Designing an antibody Fv against a MoaD/ThiS family protein

A surface that mixes charges of both signs, exposed backbone and nonpolar side chains asks a binder to cover the nonpolar patches without leaving buried polar groups unpaired. The site considered here, on a MoaD/ThiS family protein from Gammaproteobacteria, poses this problem to an antibody Fv. Nothing has been assayed, and all structures and effects on binding are model predictions.

Target sequence: MNDLSAASETREVGINLFGGFRQFRKESTLSVNMESTFTVADLRRKVAGVFADDQEALSLLKASAFATDTRVLDETETVPTDVALALLPPVCGG

Starting design: VH: EVQLVESGGGVVQPGRSLRLSCAASEFTEGYPFSHWVRQAPGKGLEWVALIMRDGSIKYYADSVKGRFTISRDNSKNTLYLQMNSLRAEDTAVYYCARQYLEKNYPPDGMAVWGQGTTVTVSS VL: EIVMTQSPAFMSATPGDKVNISCKASQDIVDLVNWYQQKPGEAAIFIIQEADELQPGISPRFSGSGYGTDFTLTINNIESEDAAYYFCLQYFSNLYTFGGGTKVEIK

The predicted pose of the binder on its target:
Amino acid sequence: MNDLSAASETREVGINLFGGFRQFRKESTLSVNMESTFTVADLRRKVAGVFADDQEALSLLKASAFATDTRVLDETETVPTDVALALLPPVCGG
Amino acid sequence: EVQLVESGGGVVQPGRSLRLSCAASEFTEGYPFSHWVRQAPGKGLEWVALIMRDGSIKYYADSVKGRFTISRDNSKNTLYLQMNSLRAEDTAVYYCARQYLEKNYPPDGMAVWGQGTTVTVSS
Amino acid sequence: EIVMTQSPAFMSATPGDKVNISCKASQDIVDLVNWYQQKPGEAAIFIIQEADELQPGISPRFSGSGYGTDFTLTINNIESEDAAYYFCLQYFSNLYTFGGGTKVEIK
């Protein structure tokens, strides 16, 4: 009988915060614990938990993209491992 | 060590177009954004535009929006700036620059710059 | 649009001086300010990240400070090689803007 996982919460995931997200966090990097495999939607939900009752931050997050150093990630795709991640706010009034 | 080399500058009349290129000497990792920055003679630096490496995100300074288009060709490792409806105030040295992002480090500013290409717009 | 007002526009210094260059943002930008050095005929060199983080390979005579709207670049024990233009850059907005620059000359 196989264990479902050797350890849950096996990955600490770092996300570089751009622009206006720095209004809500002192540090330029946000760390969250994720399952070994997760989608962008899963990551967005976890980050939303970090910003909990801050409606301005949640609104910005809803409008923002997750990206690697090479591309913007689709909401349904699995987040690649061993890459830099960024949370990119949109241009206001753009 | 990557080197960025701009080209395509020249002297043109107002209303004309030019296309600038920025070629990288080698493939590199860790940069999500490429930028154009310009400097008019005897003046300071002015940020012009940025593009995400996959082309999905572009932003422009108000002074060039609607006239300039930033683009890139990843197969040629080359960044472009298409400049239409050129004006005298577009006269400048144009630099390309890369903004780096490394895992577990804060995002860099524009860390690597080219040496520039000169655009002169005069009647 | 975030305006970065830089002062002074020009200064002359003597080797060994302590020099301060001011940059003021038109709105609160937290600490999202970089500083650049540009010598005549050259591209800019990245010297300070996030208001106060000195870049690798840059002399520890350079330092940065500030938060919110008021930012300062300080050059301690200025040397002749420090003669250059200095620019602040805000990247709080996706529409980046530079300060007007400060030309530093060494007597």

Binder residues are marked HC (heavy chain) or LC (light chain), and unmarked residues belong to the target. Numbering is sequential along each chain and follows no antibody scheme.

At the start, the first two HC loops meet the stretch from Asp69 to Val72 and reach Phe18, Leu88 and Val91. The third covers Asn16, Phe18 and Asp82 to Ala84, while the LC gathers around Gly19 to Gln23 and also meets Pro89 to Val91. Each trial mutates the template, the best design so far, and is judged against it.

Trial 1 makes HC K103L, replacing a lysine that lies against Asp82, Val83 and Ala84 and forms a salt bridge with Asp82. If the binder undergoes this mutation, its complex is predicted to form far less readily. No reliable binding geometry emerges. Losing the salt bridge may matter in this particular sequence, though that does not establish a general need for the charge.

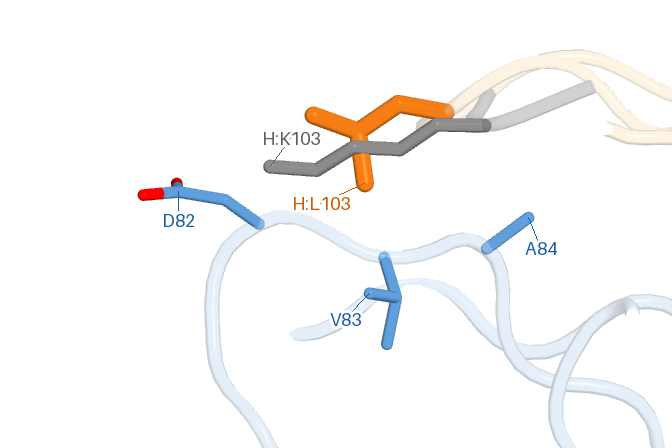
HC K103L beside Asp82, Val83 and Ala84, with the old side chain gray, the new one orange and target residues blue. Dashes in these pictures mark polar contacts in a single prediction; the text counts only contacts that most of the models share.

Trial 2 combines HC M52T + HC D54L + LC V30Q. HC Met52 and HC Asp54 both contact Arg71, the aspartate also hydrogen bonds to the backbone of Thr70 and Val72, and LC Val30 rests on Arg22 and Gln23. Under these mutations, predicted binding is far worse. The Fv cannot be placed with confidence. A leucine facing polar backbone is one plausible cause, but the mutations are not separated.

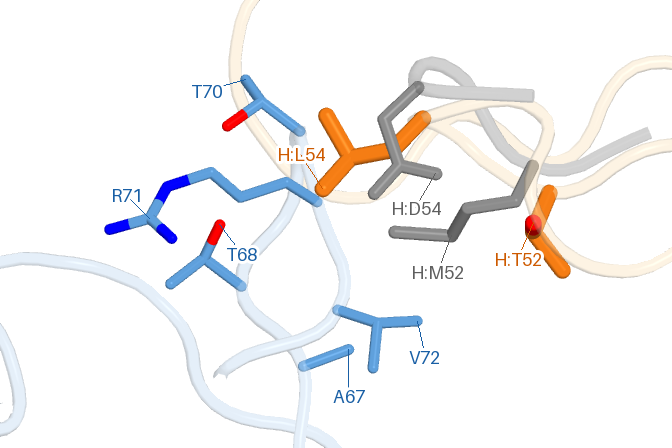
HC M52T + HC D54L, overlaid on the template's pose, near Thr70, Arg71 and Val72.

Trial 3, HC M52T + LC E50R, alters the methionine on Arg71 and a glutamate paired with Arg22. For this variant, the interface is expected to bind far worse, and its arrangement is uncertain. Repulsion between the new arginine and Arg22 is a reasonable inference, although the shorter threonine may contribute.

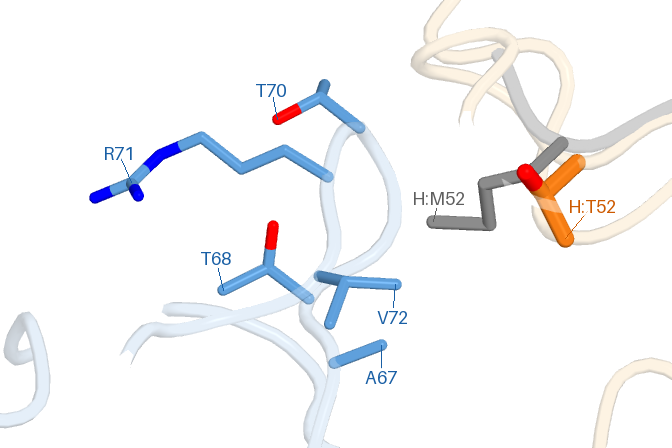
HC M52T, overlaid on the template's pose, near Ala67, Arg71 and Val72.

Trial 4 introduces HC Y105D + LC D31N + LC E50P. The tyrosine only grazes Asn16, whereas both LC acids form salt bridges with Arg22. With these mutations, the complex is predicted to form far less readily and has no dependable structure. Arg22 probably suffers from losing both partners, and proline may also distort its loop.

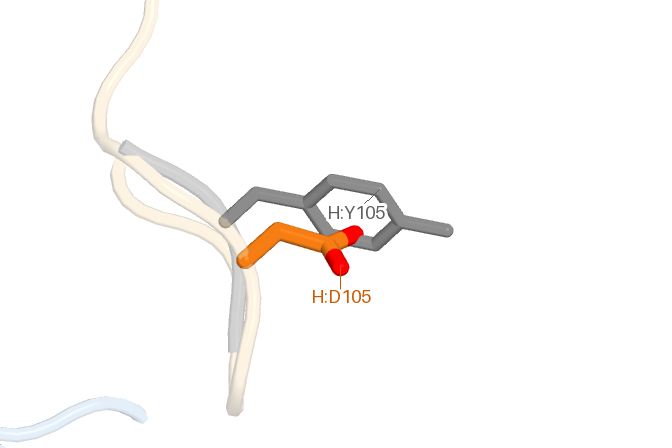
HC Y105D, with no target residue near enough to be drawn.

Trial 5 makes HC P32A + LC L32M, where the proline contacts Asp69 and the leucine covers Gly19 and Arg22. Under this pair, modelled binding is worse. Alanine still meets Asp69, but methionine keeps only Arg22. Elsewhere, HC Arg53 gains a salt bridge to Asp69, and HC Tyr59 loses its hydrogen bond to the Val91 backbone. Looser packing at either mutated position could account for the decline.

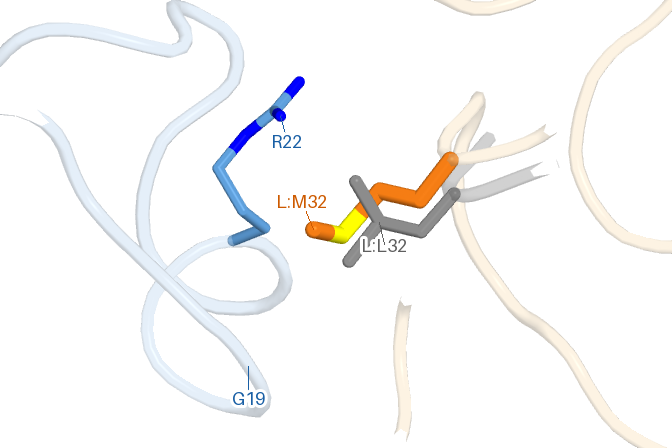
LC L32M beside Gly19 and Arg22.

Trial 6, HC Y31E, replaces a tyrosine in marginal contact with Asp69. This variant is predicted to bind far worse, with no trustworthy placement on the target. So slight a contact explains little, but the new carboxylate may repel Asp69, or the ring may have supported the loop.

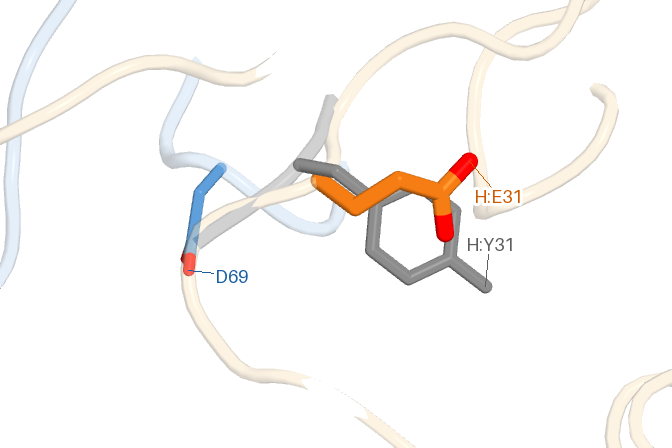
HC Y31E beside Asp69.

Trial 7 combines HC E29P + HC K103L + LC Y91D. The glutamate brushes Asp69, the tyrosine brushes Gly19, and the lysine spans Asp82 to Ala84 with its salt bridge. If the binder takes all three, the complex is predicted to form more readily, and this variant becomes the template. HC Leu103 lies against Asp82 and Val83, while the other two positions remain peripheral. Since HC K103L alone fares badly, its effect appears to depend on one or both companions, perhaps through loop shape. The contacts do not explain the gain.

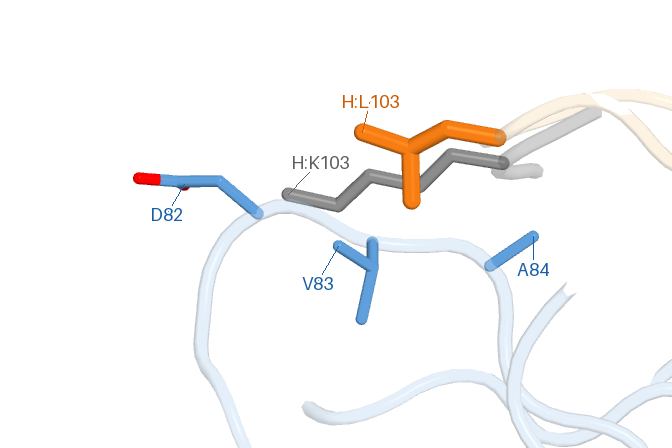
HC K103L beside Asp82, Val83 and Ala84.

Trial 8 makes HC Y105Q + LC E53K, changing the tyrosine that skims Asn16 and a glutamate with no persistent target contact. Under these mutations, computed binding is better, and both enter the template. The new residues engage the target no more than the old ones, so any benefit is presumably indirect.

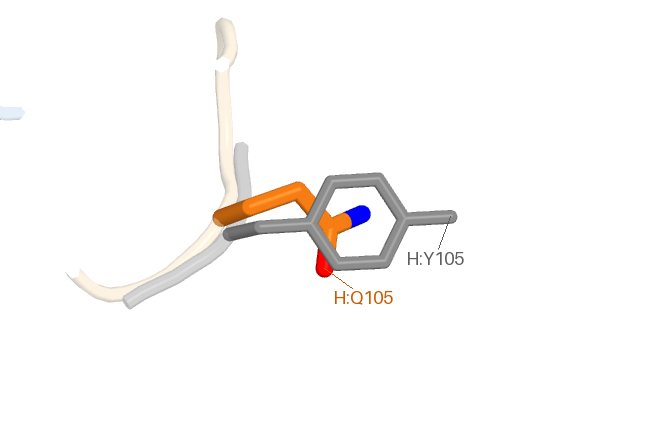
HC Y105Q, with no target residue within drawing distance.

Trial 9, HC S56I, replaces a serine that scarcely reaches Val72. For this variant, the interface is predicted to bind far worse. Isoleucine nevertheless settles against Val72, HC Phe33 gains contact with Phe18, and HC Met52 reaches Ala67. These additions do not explain the loss, which may reflect a loop poorly suited to a branched, nonpolar residue at this point.

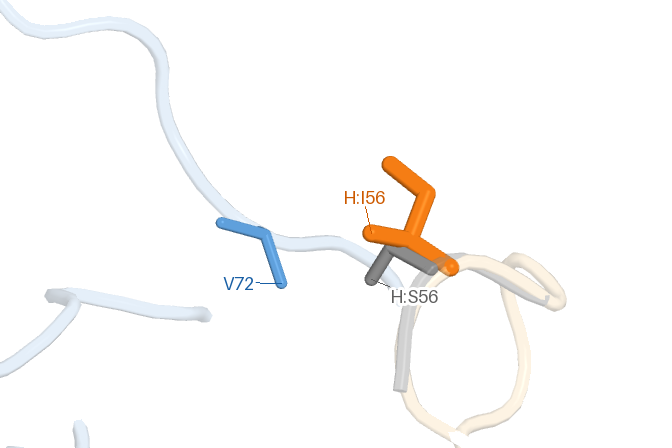
HC S56I beside Val72.

Trial 10 introduces HC L101Y + LC D31G + LC L32V. HC Leu101 sits among Asn16, Phe18 and Ala84, LC Asp31 pairs with Arg22, and LC Leu32 covers Gly19 and Arg22. With these mutations, the complex is expected to form far less readily, and its geometry is unresolved. Crowding by tyrosine and reduced support for Arg22 are both possible causes.

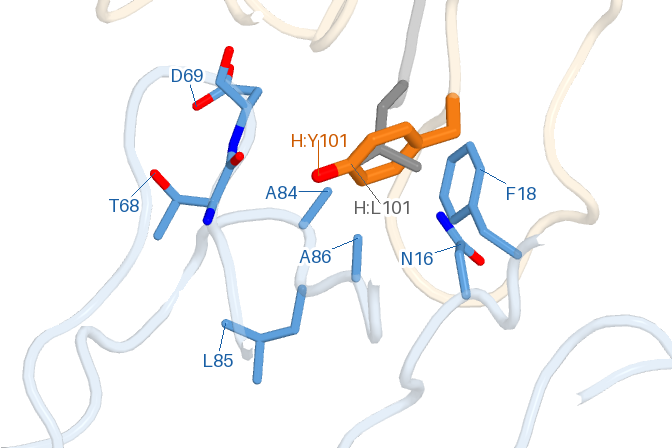
HC L101Y among target residues including Asn16, Phe18 and Ala84.

Trial 11 makes HC L103M at the leucine touching Asp82 and Val83. Under this mutation, predicted binding is essentially unaffected, and the template keeps leucine. Methionine extends to Ala84 as well, and HC Phe33 picks up Phe18. This position seems to accept either nonpolar side chain in the present background.

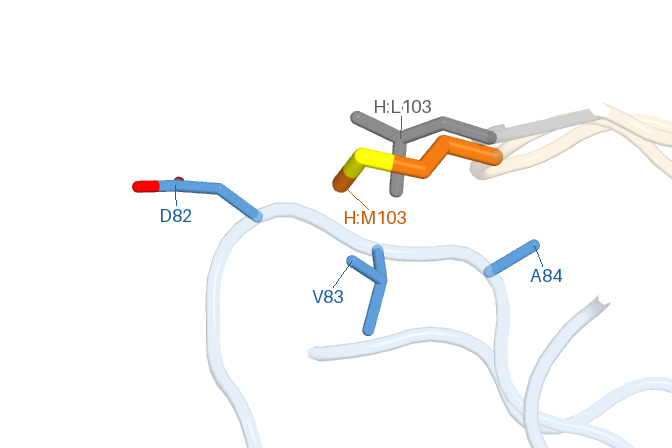
HC L103M beside Asp82, Val83 and Ala84.

Trial 12, HC G30N, changes a glycine whose backbone hydrogen bonds to Asp69. The variant is modelled to bind about as well as the template and is not carried forward. Asparagine keeps the same bond, probably because a main-chain interaction asks little of the side chain.

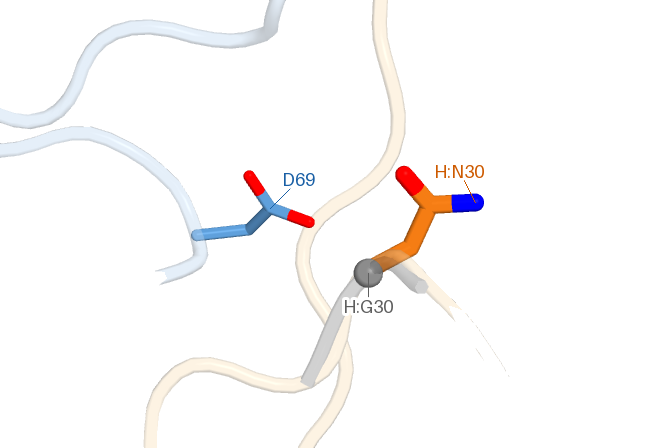
HC G30N beside Asp69.

Trial 13 pairs HC F33L + LC D31E, at the phenylalanine resting on Leu88 and the aspartate bridging to Arg22. If the binder undergoes both, the complex is predicted to form far less readily, with no convincing pose. Each mutation preserves broad chemical character, which suggests that shape or reach matters in at least one position.

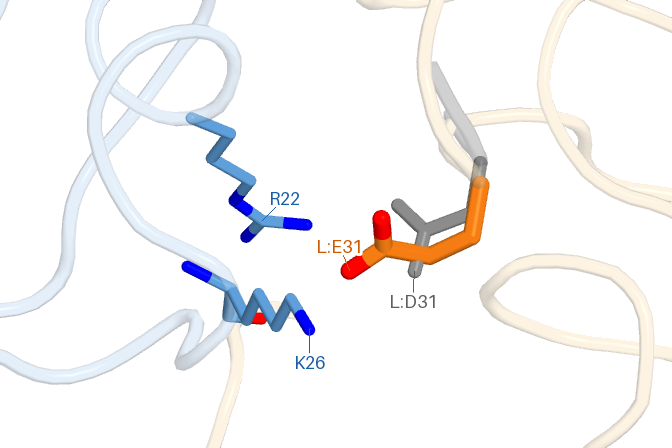
LC D31E beside Arg22 and Lys26.

Trial 14 makes HC Y59F + LC F92V. The tyrosine contacts Val91 and hydrogen bonds to its backbone, while the phenylalanine lies over Gly19 and Gly20. Under this pair, computed binding is far worse, and the new contacts cannot be assigned. Valine may cover the flat glycine surface less well than a ring, but its effect is not separated from that of the missing hydroxyl.

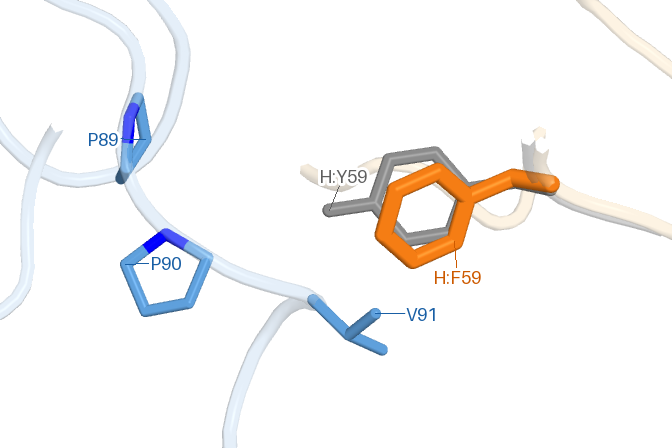
HC Y59F, overlaid on the template's pose, near Pro89, Pro90 and Val91.

Trial 15, HC Y59M + LC S93R, changes the same tyrosine on Val91 and a serine in faint contact with Cys92. For this variant, the interface is predicted to bind far worse and has no settled arrangement. Either the loss of the ring or the addition of a bulky cation could be responsible.

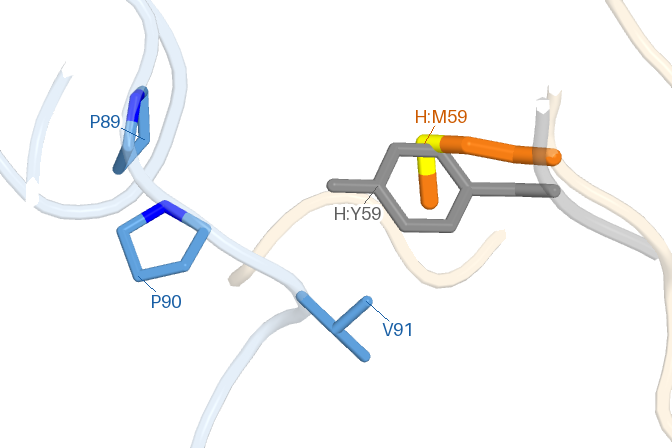
HC Y59M, overlaid on the template's pose, near Pro89, Pro90 and Val91.

Trial 16 makes HC L103K + HC Q105G, at the leucine on Asp82 and Val83 and the glutamine grazing Asn16. With these mutations, the complex is expected to form less readily. Lysine recovers Ala84 and the Asp82 salt bridge, and the glycine backbone hydrogen bonds to Thr29. HC Asn104 also bonds to the Gly14 backbone, and HC Phe33 meets Phe18. The cost of ordering a more flexible loop, or of desolvating lysine, may outweigh these additions.

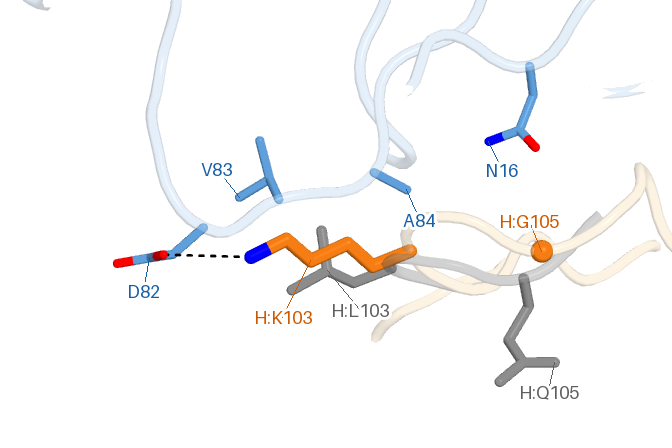
HC L103K + HC Q105G near Asn16, Asp82, Val83 and Ala84.

Trial 17, HC P32I, replaces the proline against Asp69. Under this mutation, predicted binding is better, and the variant becomes the template. Isoleucine keeps Asp69 and reaches Leu88, HC Met52 adds Ala67 and Val72, and HC Arg53 forms a salt bridge with Asp69. HC Tyr59 loses its hydrogen bond to Val91. Those last two shifts also accompany the decline in trial 5, so fuller nonpolar packing is the likelier source of the gain.

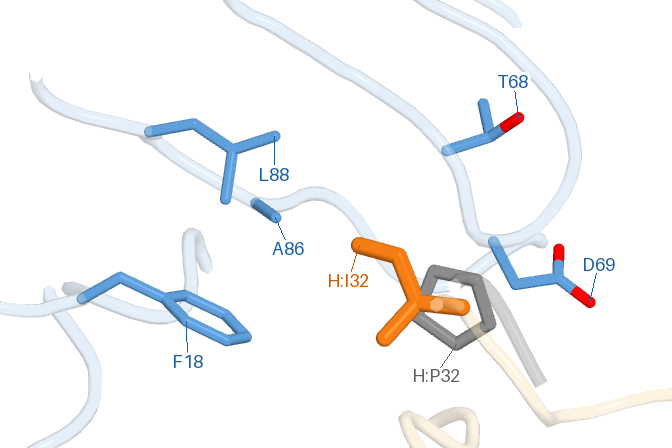
HC P32I among target residues including Phe18, Asp69 and Leu88.

Trial 18 combines HC G30N + HC D54Y. The glycine backbone bonds to Asp69, while the aspartate contacts Thr70 and Arg71 and hydrogen bonds to the backbone of Thr70 and Val72. This variant is predicted to bind far worse and cannot be reliably positioned. Because HC G30N alone is about neutral on the preceding template, suspicion falls on the tyrosine, which is probably too large to reproduce the aspartate's close polar fit.

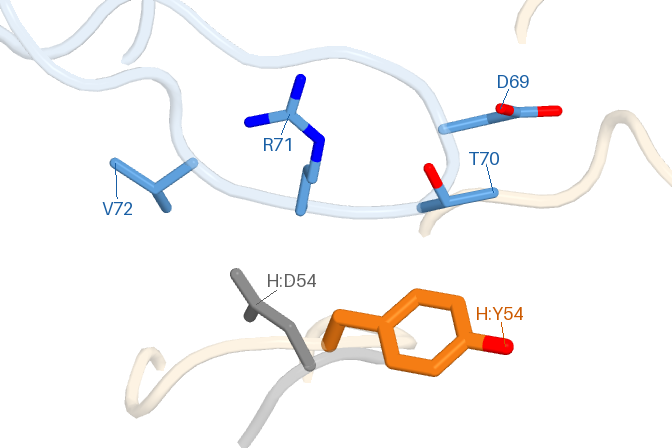
HC D54Y beside Asp69, Thr70, Arg71 and Val72.

The best design is therefore that of trial 17, carrying HC E29P + HC P32I + HC K103L + HC Y105Q + LC E53K + LC Y91D. It is predicted to bind far better than the starting design, and its interface is modelled with confidence.

Final design: VH: EVQLVESGGGVVQPGRSLRLSCAASEFTPGYIFSHWVRQAPGKGLEWVALIMRDGSIKYYADSVKGRFTISRDNSKNTLYLQMNSLRAEDTAVYYCARQYLELNQPPDGMAVWGQGTTVTVSS VL: EIVMTQSPAFMSATPGDKVNISCKASQDIVDLVNWYQQKPGEAAIFIIQEADKLQPGISPRFSGSGYGTDFTLTINNIESEDAAYYFCLQDFSNLYTFGGGTKVEIK

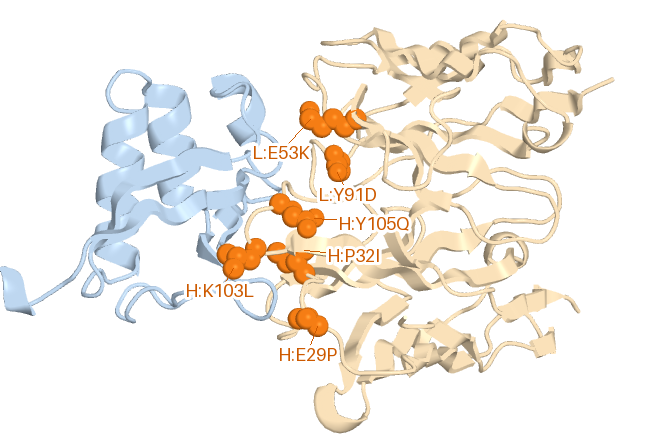
The whole final complex, with the target pale blue, the binder pale orange and side chains that differ from the start as orange spheres.

Against this target, the predictions favor acidic side chains at LC 31 and LC 50 to pair with Arg22, with LC Leu32 alongside and the ring of LC Phe92 over Gly19 and Gly20. They favor nonpolar coverage of the Phe18 and Leu88 patch by HC Ile32, HC Phe33 and HC Leu101, and the ring of HC Tyr59 on Val91, although its hydrogen bond is dispensable. Along Asp69 to Val72, they favor a backbone hydrogen bond from HC 30, flexible packing from HC Met52, a positive charge from HC Arg53 and the compact polar group of HC Asp54. HC 103 accepts leucine or methionine in a suitable background. Many of these preferences rest on combined mutations, and only isoleucine at HC 32 is isolated as a gain.

The predictions argue against removing or reversing the charges around Arg22, placing glutamate at HC 31, and putting large hydrophobic side chains at HC 54 or HC 56. They also discourage adding contacts for their own sake, since a variant can touch more of this target and still be predicted to bind worse.